An arginine stood out on the helical face of the target, a phage gp6-like head-tail connector protein from Bacillota. It lay one turn from an exposed leucine, in a site that mixed charged and nonpolar side chains.

Target sequence: MALVTWERYSSLYSGIKDEDQFEIAEQKAELEVARVIGAIHWAELPKDISGEFYAGQLCDCICKVIDYQVQAGSKAGKGITSASNDGYSESYAIVKQSEAVEELDANIRAWLSGTGLVRAY

Starting minibinder, 64 residues: MSREKKVENFLEMARYMASLARRAGDDYIKSGMTEGALREFIDYINMYRSVFDMITEKLKRELQ

This is the structural model for those sequences.
Amino acid sequence: MALVTWERYSSLYSGIKDEDQFEIAEQKAELEVARVIGAIHWAELPKDISGEFYAGQLCDCICKVIDYQVQAGSKAGKGITSASNDGYSESYAIVKQSEAVEELDANIRAWLSGTGLVRAY
Amino acid sequence: MSREKKVENFLEMARYMASLARRAGDDYIKSGMTEGALREFIDYINMYRSVFDMITEKLKRELQ
Repeated sequence: MALVTWERYSSLYSGIKDEDQFEIAEQKAELEVARVIGAIHWAELPKDISGEFYAGQLCDCICKVIDYQVQAGSKAGKGITSASNDGYSESYAIVKQSEAVEELDANIRAWLSGTGLVRAY
Repeated sequence: MSREKKVENFLEMARYMASLARRAGDDYIKSGMTEGALREFIDYINMYRSVFDMITEKLKRELQ
């Protein structure tokens, strides 16, 4: 089960308007957060984080990642750039995605500041 | 949600995880392929497999 419910997300965030789109967006966001935390540390988190002091901050971070990915260059390969018009549109999208990933990584680290979830190693 | 939409979501997640796996592999190579970097690469791949399995199980429910 996802860490963030549609009800929680939609109460404070607006990037996703359709509950049917939320499930996949939330899973993508969890993968990005897990990448920053580290896969081992992510796997060590309790299945139910509701009692953890960082729970609210982690869930808000996930929501912010969802909206970031809706707005930012994570859509570069799908949105305005037409794959049928550009022989190397995939390469362009990969470069834009790399820049967006670096910015997203920095944001996630800031959004989880003080939780202890983001370690030096 | 329609079955078509569920299939579209599965295909998009498959594409997305392939891009994440490529990125993890590139990072491993750039790191100089140390033992620590290899462990990290494997851990990311296992995490992606787990998510993919969960999405696959959700899609299988459409065969009911």

Every structure and effect reported here came from computation, not measurement. The binder's first helix ran along target Ile24, Lys28, Leu31 and Glu32 to that arginine, Arg35. Its second helix reached from target Ile40 and Ala39 back to Glu23. Each variant was made from the best design so far, and a substitution was carried forward only where stated.

## Lys58Val

Binder Lys58, on the second helix, formed a salt bridge with target Glu23. Relative to the starting design, Lys58Val weakened the predicted association. The variant could not be placed reliably on the target, but valine is short and uncharged, so loss of the charge pair was a likely cause.

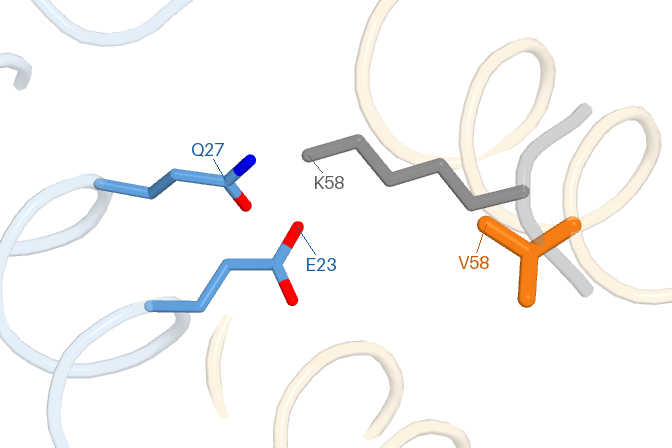
Lys58Val overlaid on the earlier pose near target Glu23 and Gln27, with the old side chain gray, the new one orange and target residues blue. Each close-up shows one of several predicted models, with close polar atoms joined by dashes; the text follows the consensus of the predictions, so the two can differ.

## Leu20Val

Binder Leu20, on the first helix, rested against target Leu31. Carrying Leu20Val, the binder was expected to attach less firmly. Its position was uncertain. Valine has less reach than leucine and is less suited to a helix, and either could have mattered.

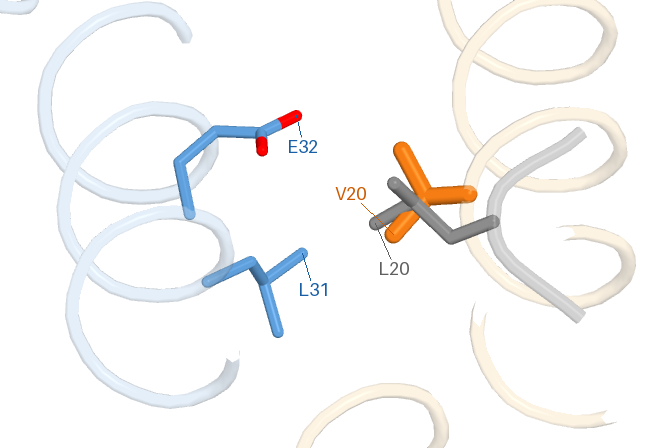
Leu20Val with target Leu31 and Glu32.

## Lys58Thr

Threonine next replaced the binder lysine that paired with target Glu23. In the Lys58Thr variant, the modelled hold on the target was weaker. No dependable arrangement emerged. Together with the valine result, this suggested that a small polar group could not stand in for lysine's length and charge.

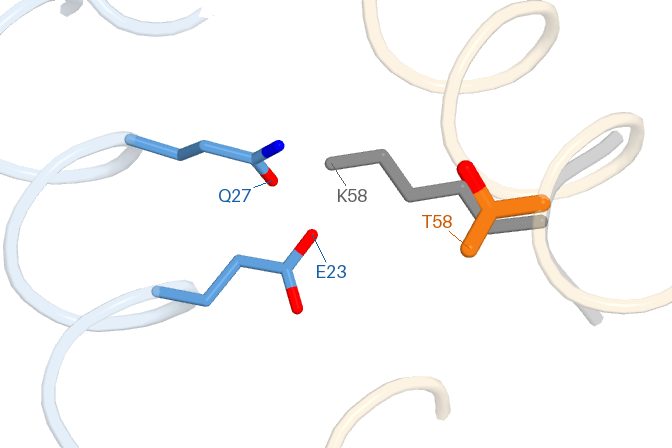
Lys58Thr overlaid on the earlier pose near target Glu23 and Gln27.

## Met17Trp

Binder Met17, on the first helix, only grazed target Leu31. Against the starting design, Met17Trp was predicted to be worse. Its contacts could not be established, though the large, rigid ring may have been hard to accommodate where a flexible methionine had been.

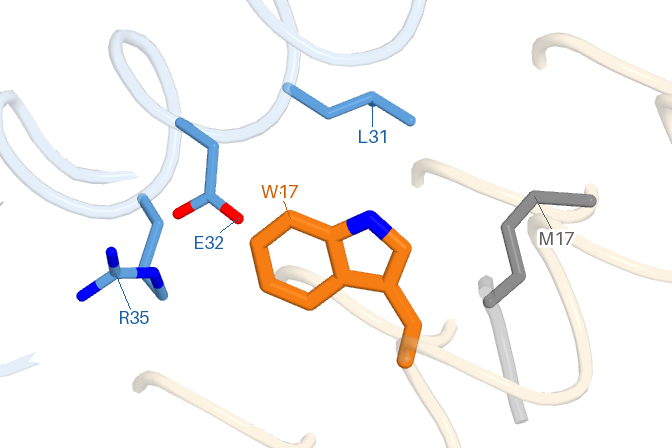
Met17Trp with target Leu31, Glu32 and Arg35.

## Asp43Trp

Binder Asp43, on the second helix, lay against target Ile40. Relative to the starting design, Asp43Trp weakened the computed association. A hydrophobic ring might seem a natural partner for isoleucine, but the complex was too uncertain to show why it fell short.

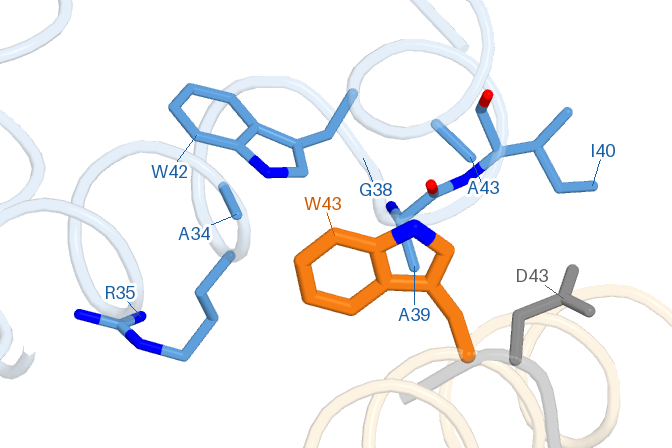
Asp43Trp overlaid on the earlier pose near target Ala39, Ile40 and Trp42.

## Ala24Asp

Binder Ala24, on the first helix, had no consistent contact with the target. Carrying Ala24Asp, the binder was predicted to attach far more firmly, and this became the best design so far.

Asp24 formed a salt bridge with target Arg35, which also gained packing from binder Leu20 and a hydrogen bond from binder Tyr48. The carboxylate probably held the arginine where these neighbors could engage it, and may have eased its repulsion with binder Arg23.

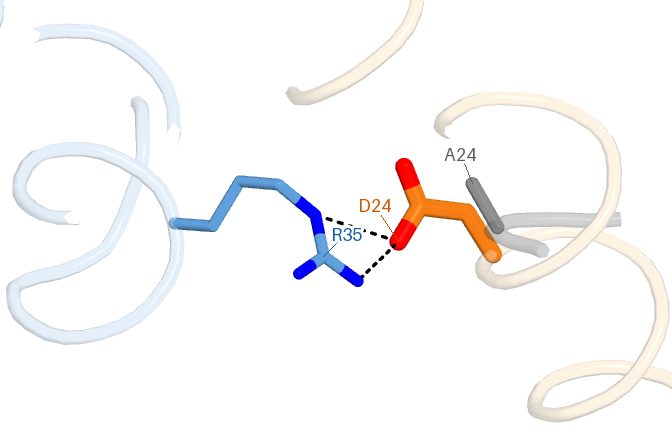
Ala24Asp with target Arg35.

## Met13Tyr

Binder Met13, on the first helix, nestled against target Ile24 and Gln27. In the Met13Tyr variant, the predicted hold was far weaker. No trustworthy placement was found. A stiff ring with a polar tip may have fitted poorly on a surface that methionine could bend to follow.

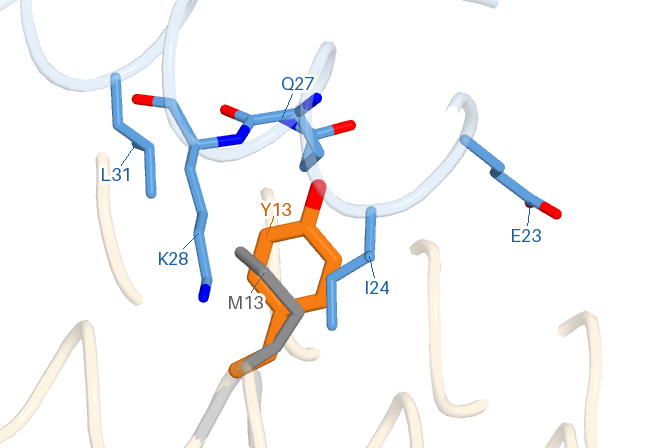
Met13Tyr overlaid on the earlier pose near target Ile24, Gln27 and Lys28.

## Met47Phe

Binder Met47, on the second helix, covered target Ala34 and Ala39. Against the best design so far, Met47Phe was computed to be about equivalent, and it was not kept. The ring retained both alanines and reached target Leu31 and Trp42. However, binder Tyr48 lost its contact with Leu31 and its hydrogen bond to target Arg35, so gains and losses may have cancelled.

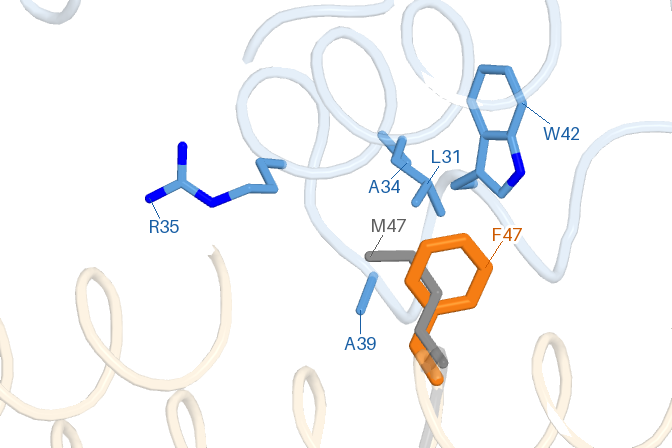
Met47Phe with target Leu31, Ala34, Ala39 and Trp42.

## Arg23Pro

Binder Arg23, on the first helix, made a salt bridge with target Glu32 and touched Val101, close to the like charge of Arg35. Relative to the best design so far, Arg23Pro greatly weakened the predicted association. The binding geometry was unresolved. Proline lacks both the charge and a backbone amide hydrogen, so it probably cost the salt bridge and distorted the helix.

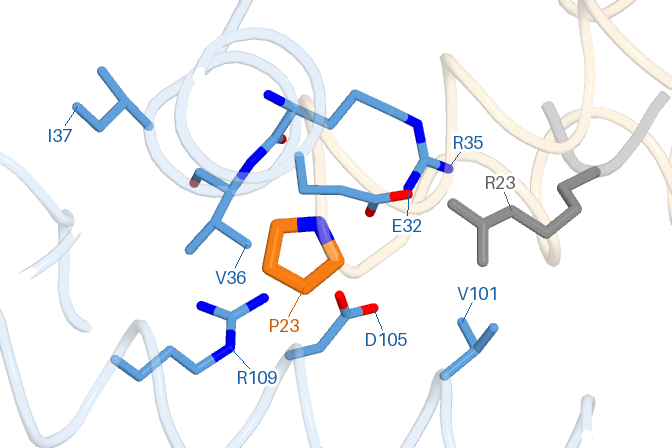
Arg23Pro overlaid on the earlier pose near target Glu32, Arg35 and Val101.

## Met17Leu

In the Asp24 design, binder Met17 sat against target Leu31. Carrying Met17Leu, the binder was expected to attach more firmly, making Met17Leu+Ala24Asp the best design so far. Leu17 met the same target residue, so the contacts did not explain the gain. Leucine may have supplied similar nonpolar surface with less flexibility.

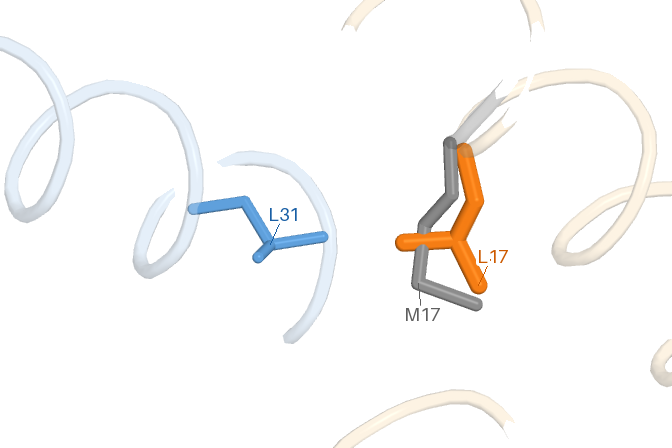
Met17Leu with target Leu31.

## Asp43Phe

Binder Asp43 still leaned on target Ile40. In the Asp43Phe variant, the modelled hold was weaker. Phe43 kept that contact, binder Asp27 gained a salt bridge with target Arg35, and binder Met47 reached target Leu31. These additions left the decline unexplained, although a partly exposed ring could have been costly.

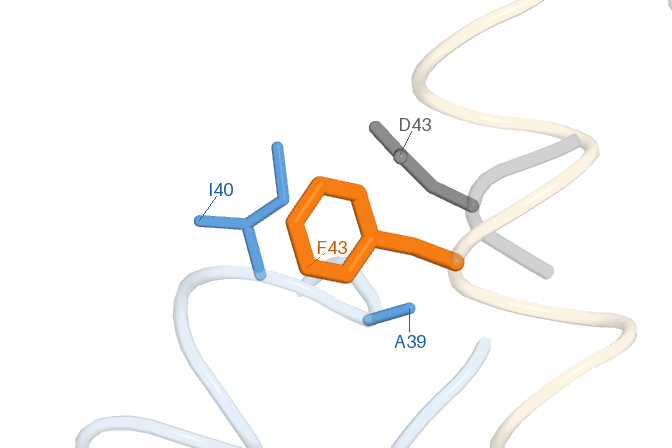
Asp43Phe with target Ala39 and Ile40.

## Met47Phe alongside Leu17

Binder Met47, still over target Ala34 and Ala39, was replaced again with Leu17 now present. Against the best design so far, Met47Phe was predicted to be worse. The ring again added target Leu31 and Trp42, while binder Val51 gained contact with Leu31 and binder Tyr48 lost it. In both backgrounds, phenylalanine seemed to compete with Tyr48 for that leucine.

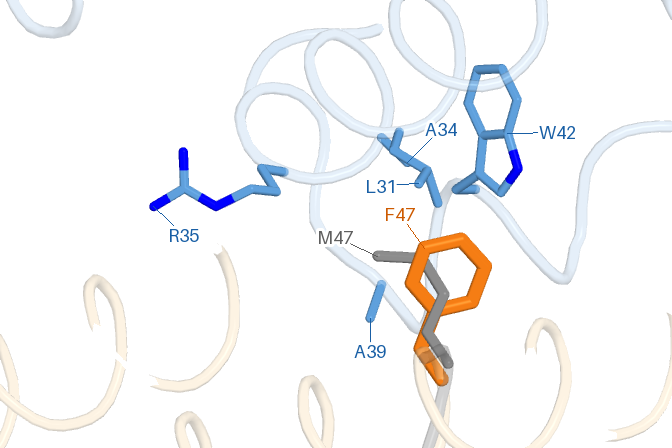
Met47Phe with target Leu31, Ala34, Arg35, Ala39 and Trp42.

## Met13Phe

Binder Met13 remained against target Ile24 and Gln27. Relative to the best design so far, Met13Phe weakened the computed association. Phe13 kept both partners and added target Lys28 and Leu31. Since tyrosine had also fared poorly, an aromatic shape appeared ill suited here, even when it touched more of the target.

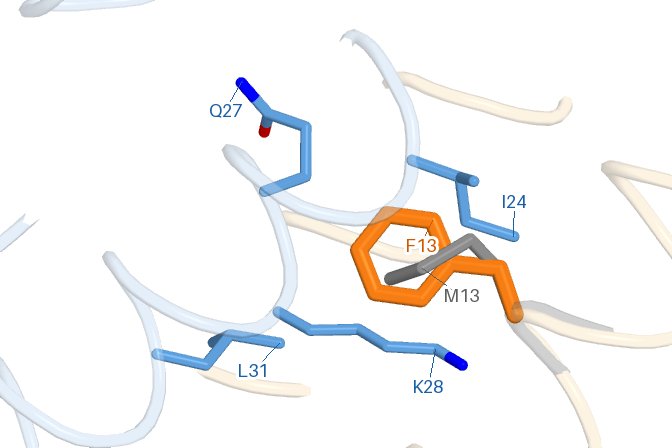
Met13Phe with target Ile24, Gln27, Lys28 and Leu31.

## Asp43Met

Methionine replaced binder Asp43 beside target Ile40. Carrying Asp43Met, the binder was predicted to attach less firmly. Met43 still touched Ile40, so the contacts offered no reason. Tryptophan, phenylalanine and methionine had all lost ground, suggesting that aspartate's small size or charge mattered.

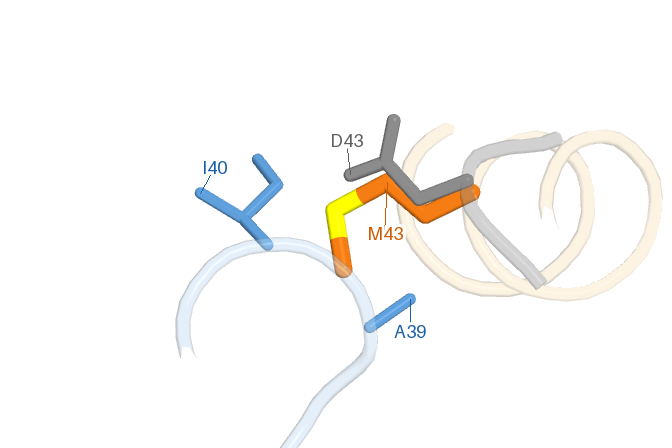
Asp43Met with target Ala39 and Ile40.

## Leu20Phe

Binder Leu20 lay against target Leu31 and Arg35. In the Leu20Phe variant, the predicted hold was far weaker. The ring kept both contacts and extended to target Glu32, which lost its salt bridge with binder Arg23. The added bulk probably disrupted that pair. With valine also unfavorable, the position seemed to need leucine's size and shape.

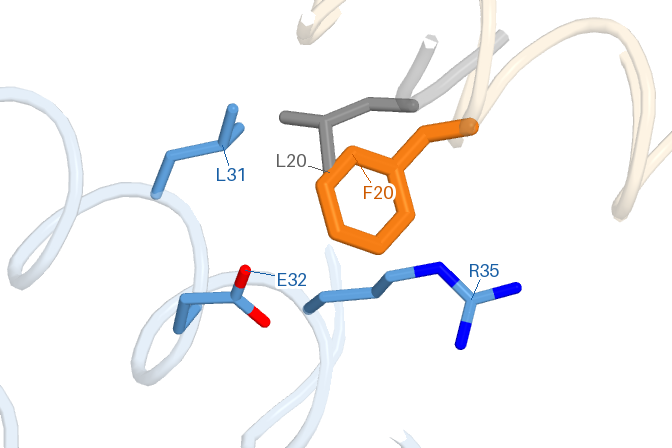
Leu20Phe with target Leu31, Glu32 and Arg35.

## Leu17Trp

Binder Leu17 rested on target Leu31. Against the best design so far, Leu17Trp was computed to be far worse. Trp17 made no lasting target contact, although binder Met1 now touched target Asp20. As when it replaced methionine, tryptophan was probably too large for the space beside Leu31.

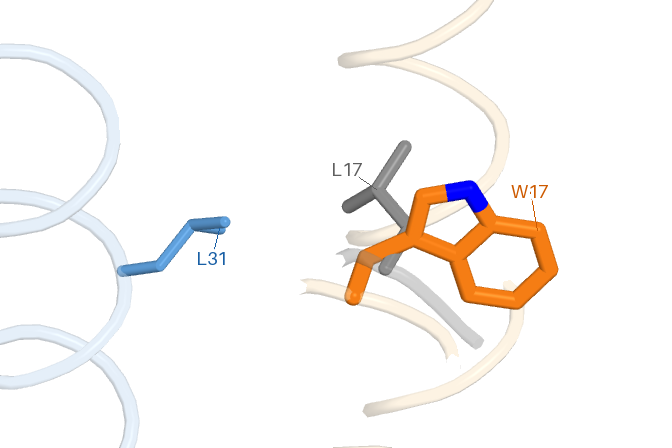
Leu17Trp with target Leu31.

## Tyr44Asn

Binder Tyr44, on the second helix, hydrogen-bonded to the backbone of target Arg35 and lay across Arg35, Gly38 and Ala39. Relative to the best design so far, Tyr44Asn strengthened the predicted association, and it was carried forward.

Asn44 only brushed Arg35 and Ala39, while binder Met47 gained contact with target Leu31. Removing the ring may have let the second helix settle better, but the contacts alone did not account for the gain.

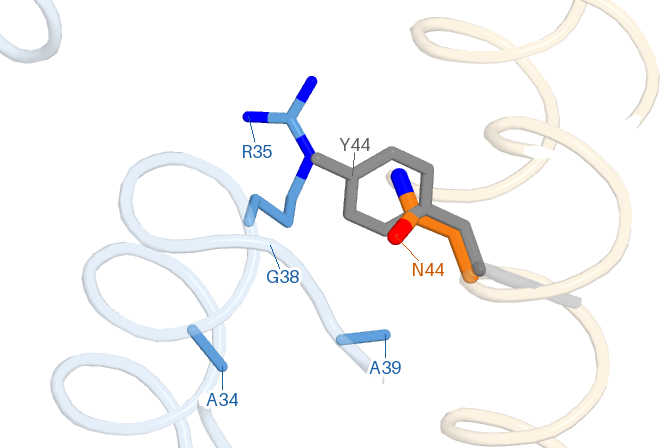
Tyr44Asn with target Ala34, Arg35, Gly38 and Ala39.

## Arg23His

Binder Arg23 still paired with target Glu32, touched Val101 and sat near Arg35. Carrying Arg23His, the binder was expected to attach less firmly. His23 kept Val101 and hydrogen-bonded to Arg35, but had no salt bridge to Glu32. That bridge was apparently worth more than relief from the neighboring positive charge.

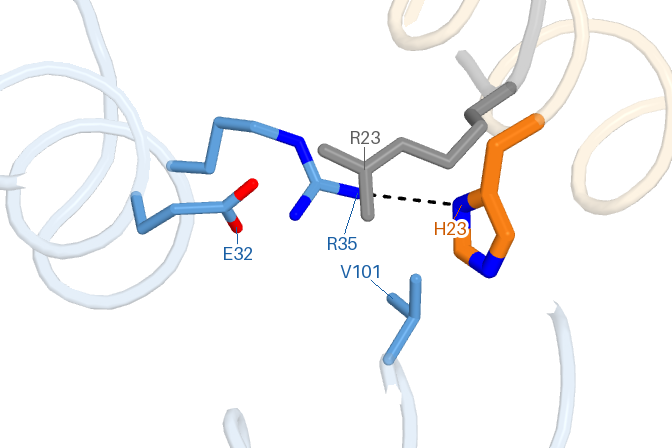
Arg23His with target Glu32, Arg35 and Val101.

## Tyr16Leu

Binder Tyr16, on the first helix, lay over target Lys28 and Leu31 and hydrogen-bonded to Glu32 and Gln69. In the Tyr16Leu variant, the modelled hold was weaker. Leu16 preserved the packing but neither hydrogen bond, a likely reason for the decline.

Elsewhere, binder Glu12 stopped packing against target Lys28, and binder Met47 and Tyr48 left target Leu31. New contacts from binder Asp24, Asn44 and Val51, to target Arg35, the Ala39 backbone and Leu31 respectively, evidently did not compensate.

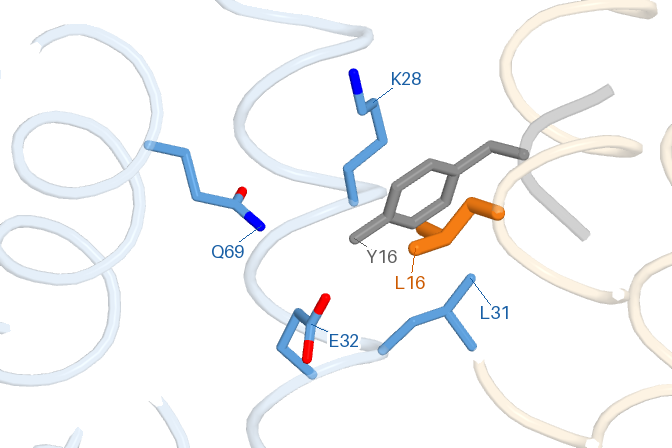
Tyr16Leu with target Lys28, Leu31, Glu32 and Gln69.

## The resulting design

The best design overall was Met17Leu+Ala24Asp+Tyr44Asn. It was predicted to bind far better than the start, with a confidently modelled interface.

Final sequence: MSREKKVENFLEMARYLASLARRDGDDYIKSGMTEGALREFIDNINMYRSVFDMITEKLKRELQ

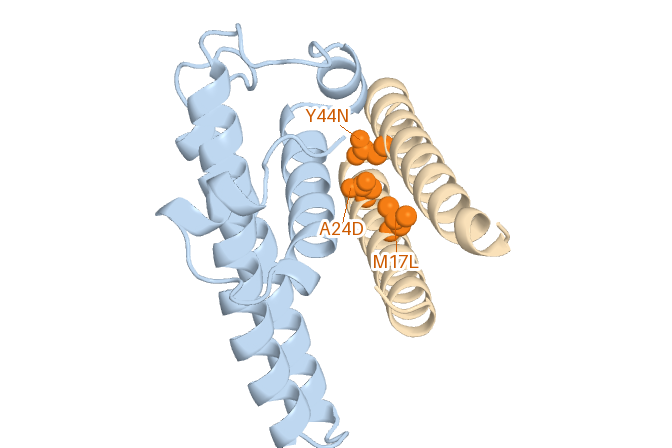
The final complex, with the target pale blue, the binder pale orange and the side chains that differ from the start as orange spheres.

## What the target wanted

The predictions favored moderately sized nonpolar side chains around target Leu31, with leucine at binder positions 17 and 20 and methionine at 47. Methionine also suited position 13, against target Ile24 and Gln27. Aromatic replacements at these positions were neutral at best and sometimes far worse, even when they added contacts.

Around that patch, the predictions favored complementary charges: binder Asp24 for target Arg35, which brought the largest gain, binder Arg23 for target Glu32, and binder Lys58 for target Glu23. Position 16 suited a tyrosine able to hydrogen-bond to target Glu32 and Gln69. In the final model, binder Asp27 and Tyr48 also engaged target Arg35, and binder Glu12 paired with target Lys28, though none of these was varied.

Near target Ala39 and Ile40, the small polar Asp43 and Asn44 were preferred on the binder. The substitutions to avoid were those that put large hydrophobic groups there, crowded target Leu31, removed salt bridges or hydrogen bonds to the target glutamates, or placed proline within the first helix.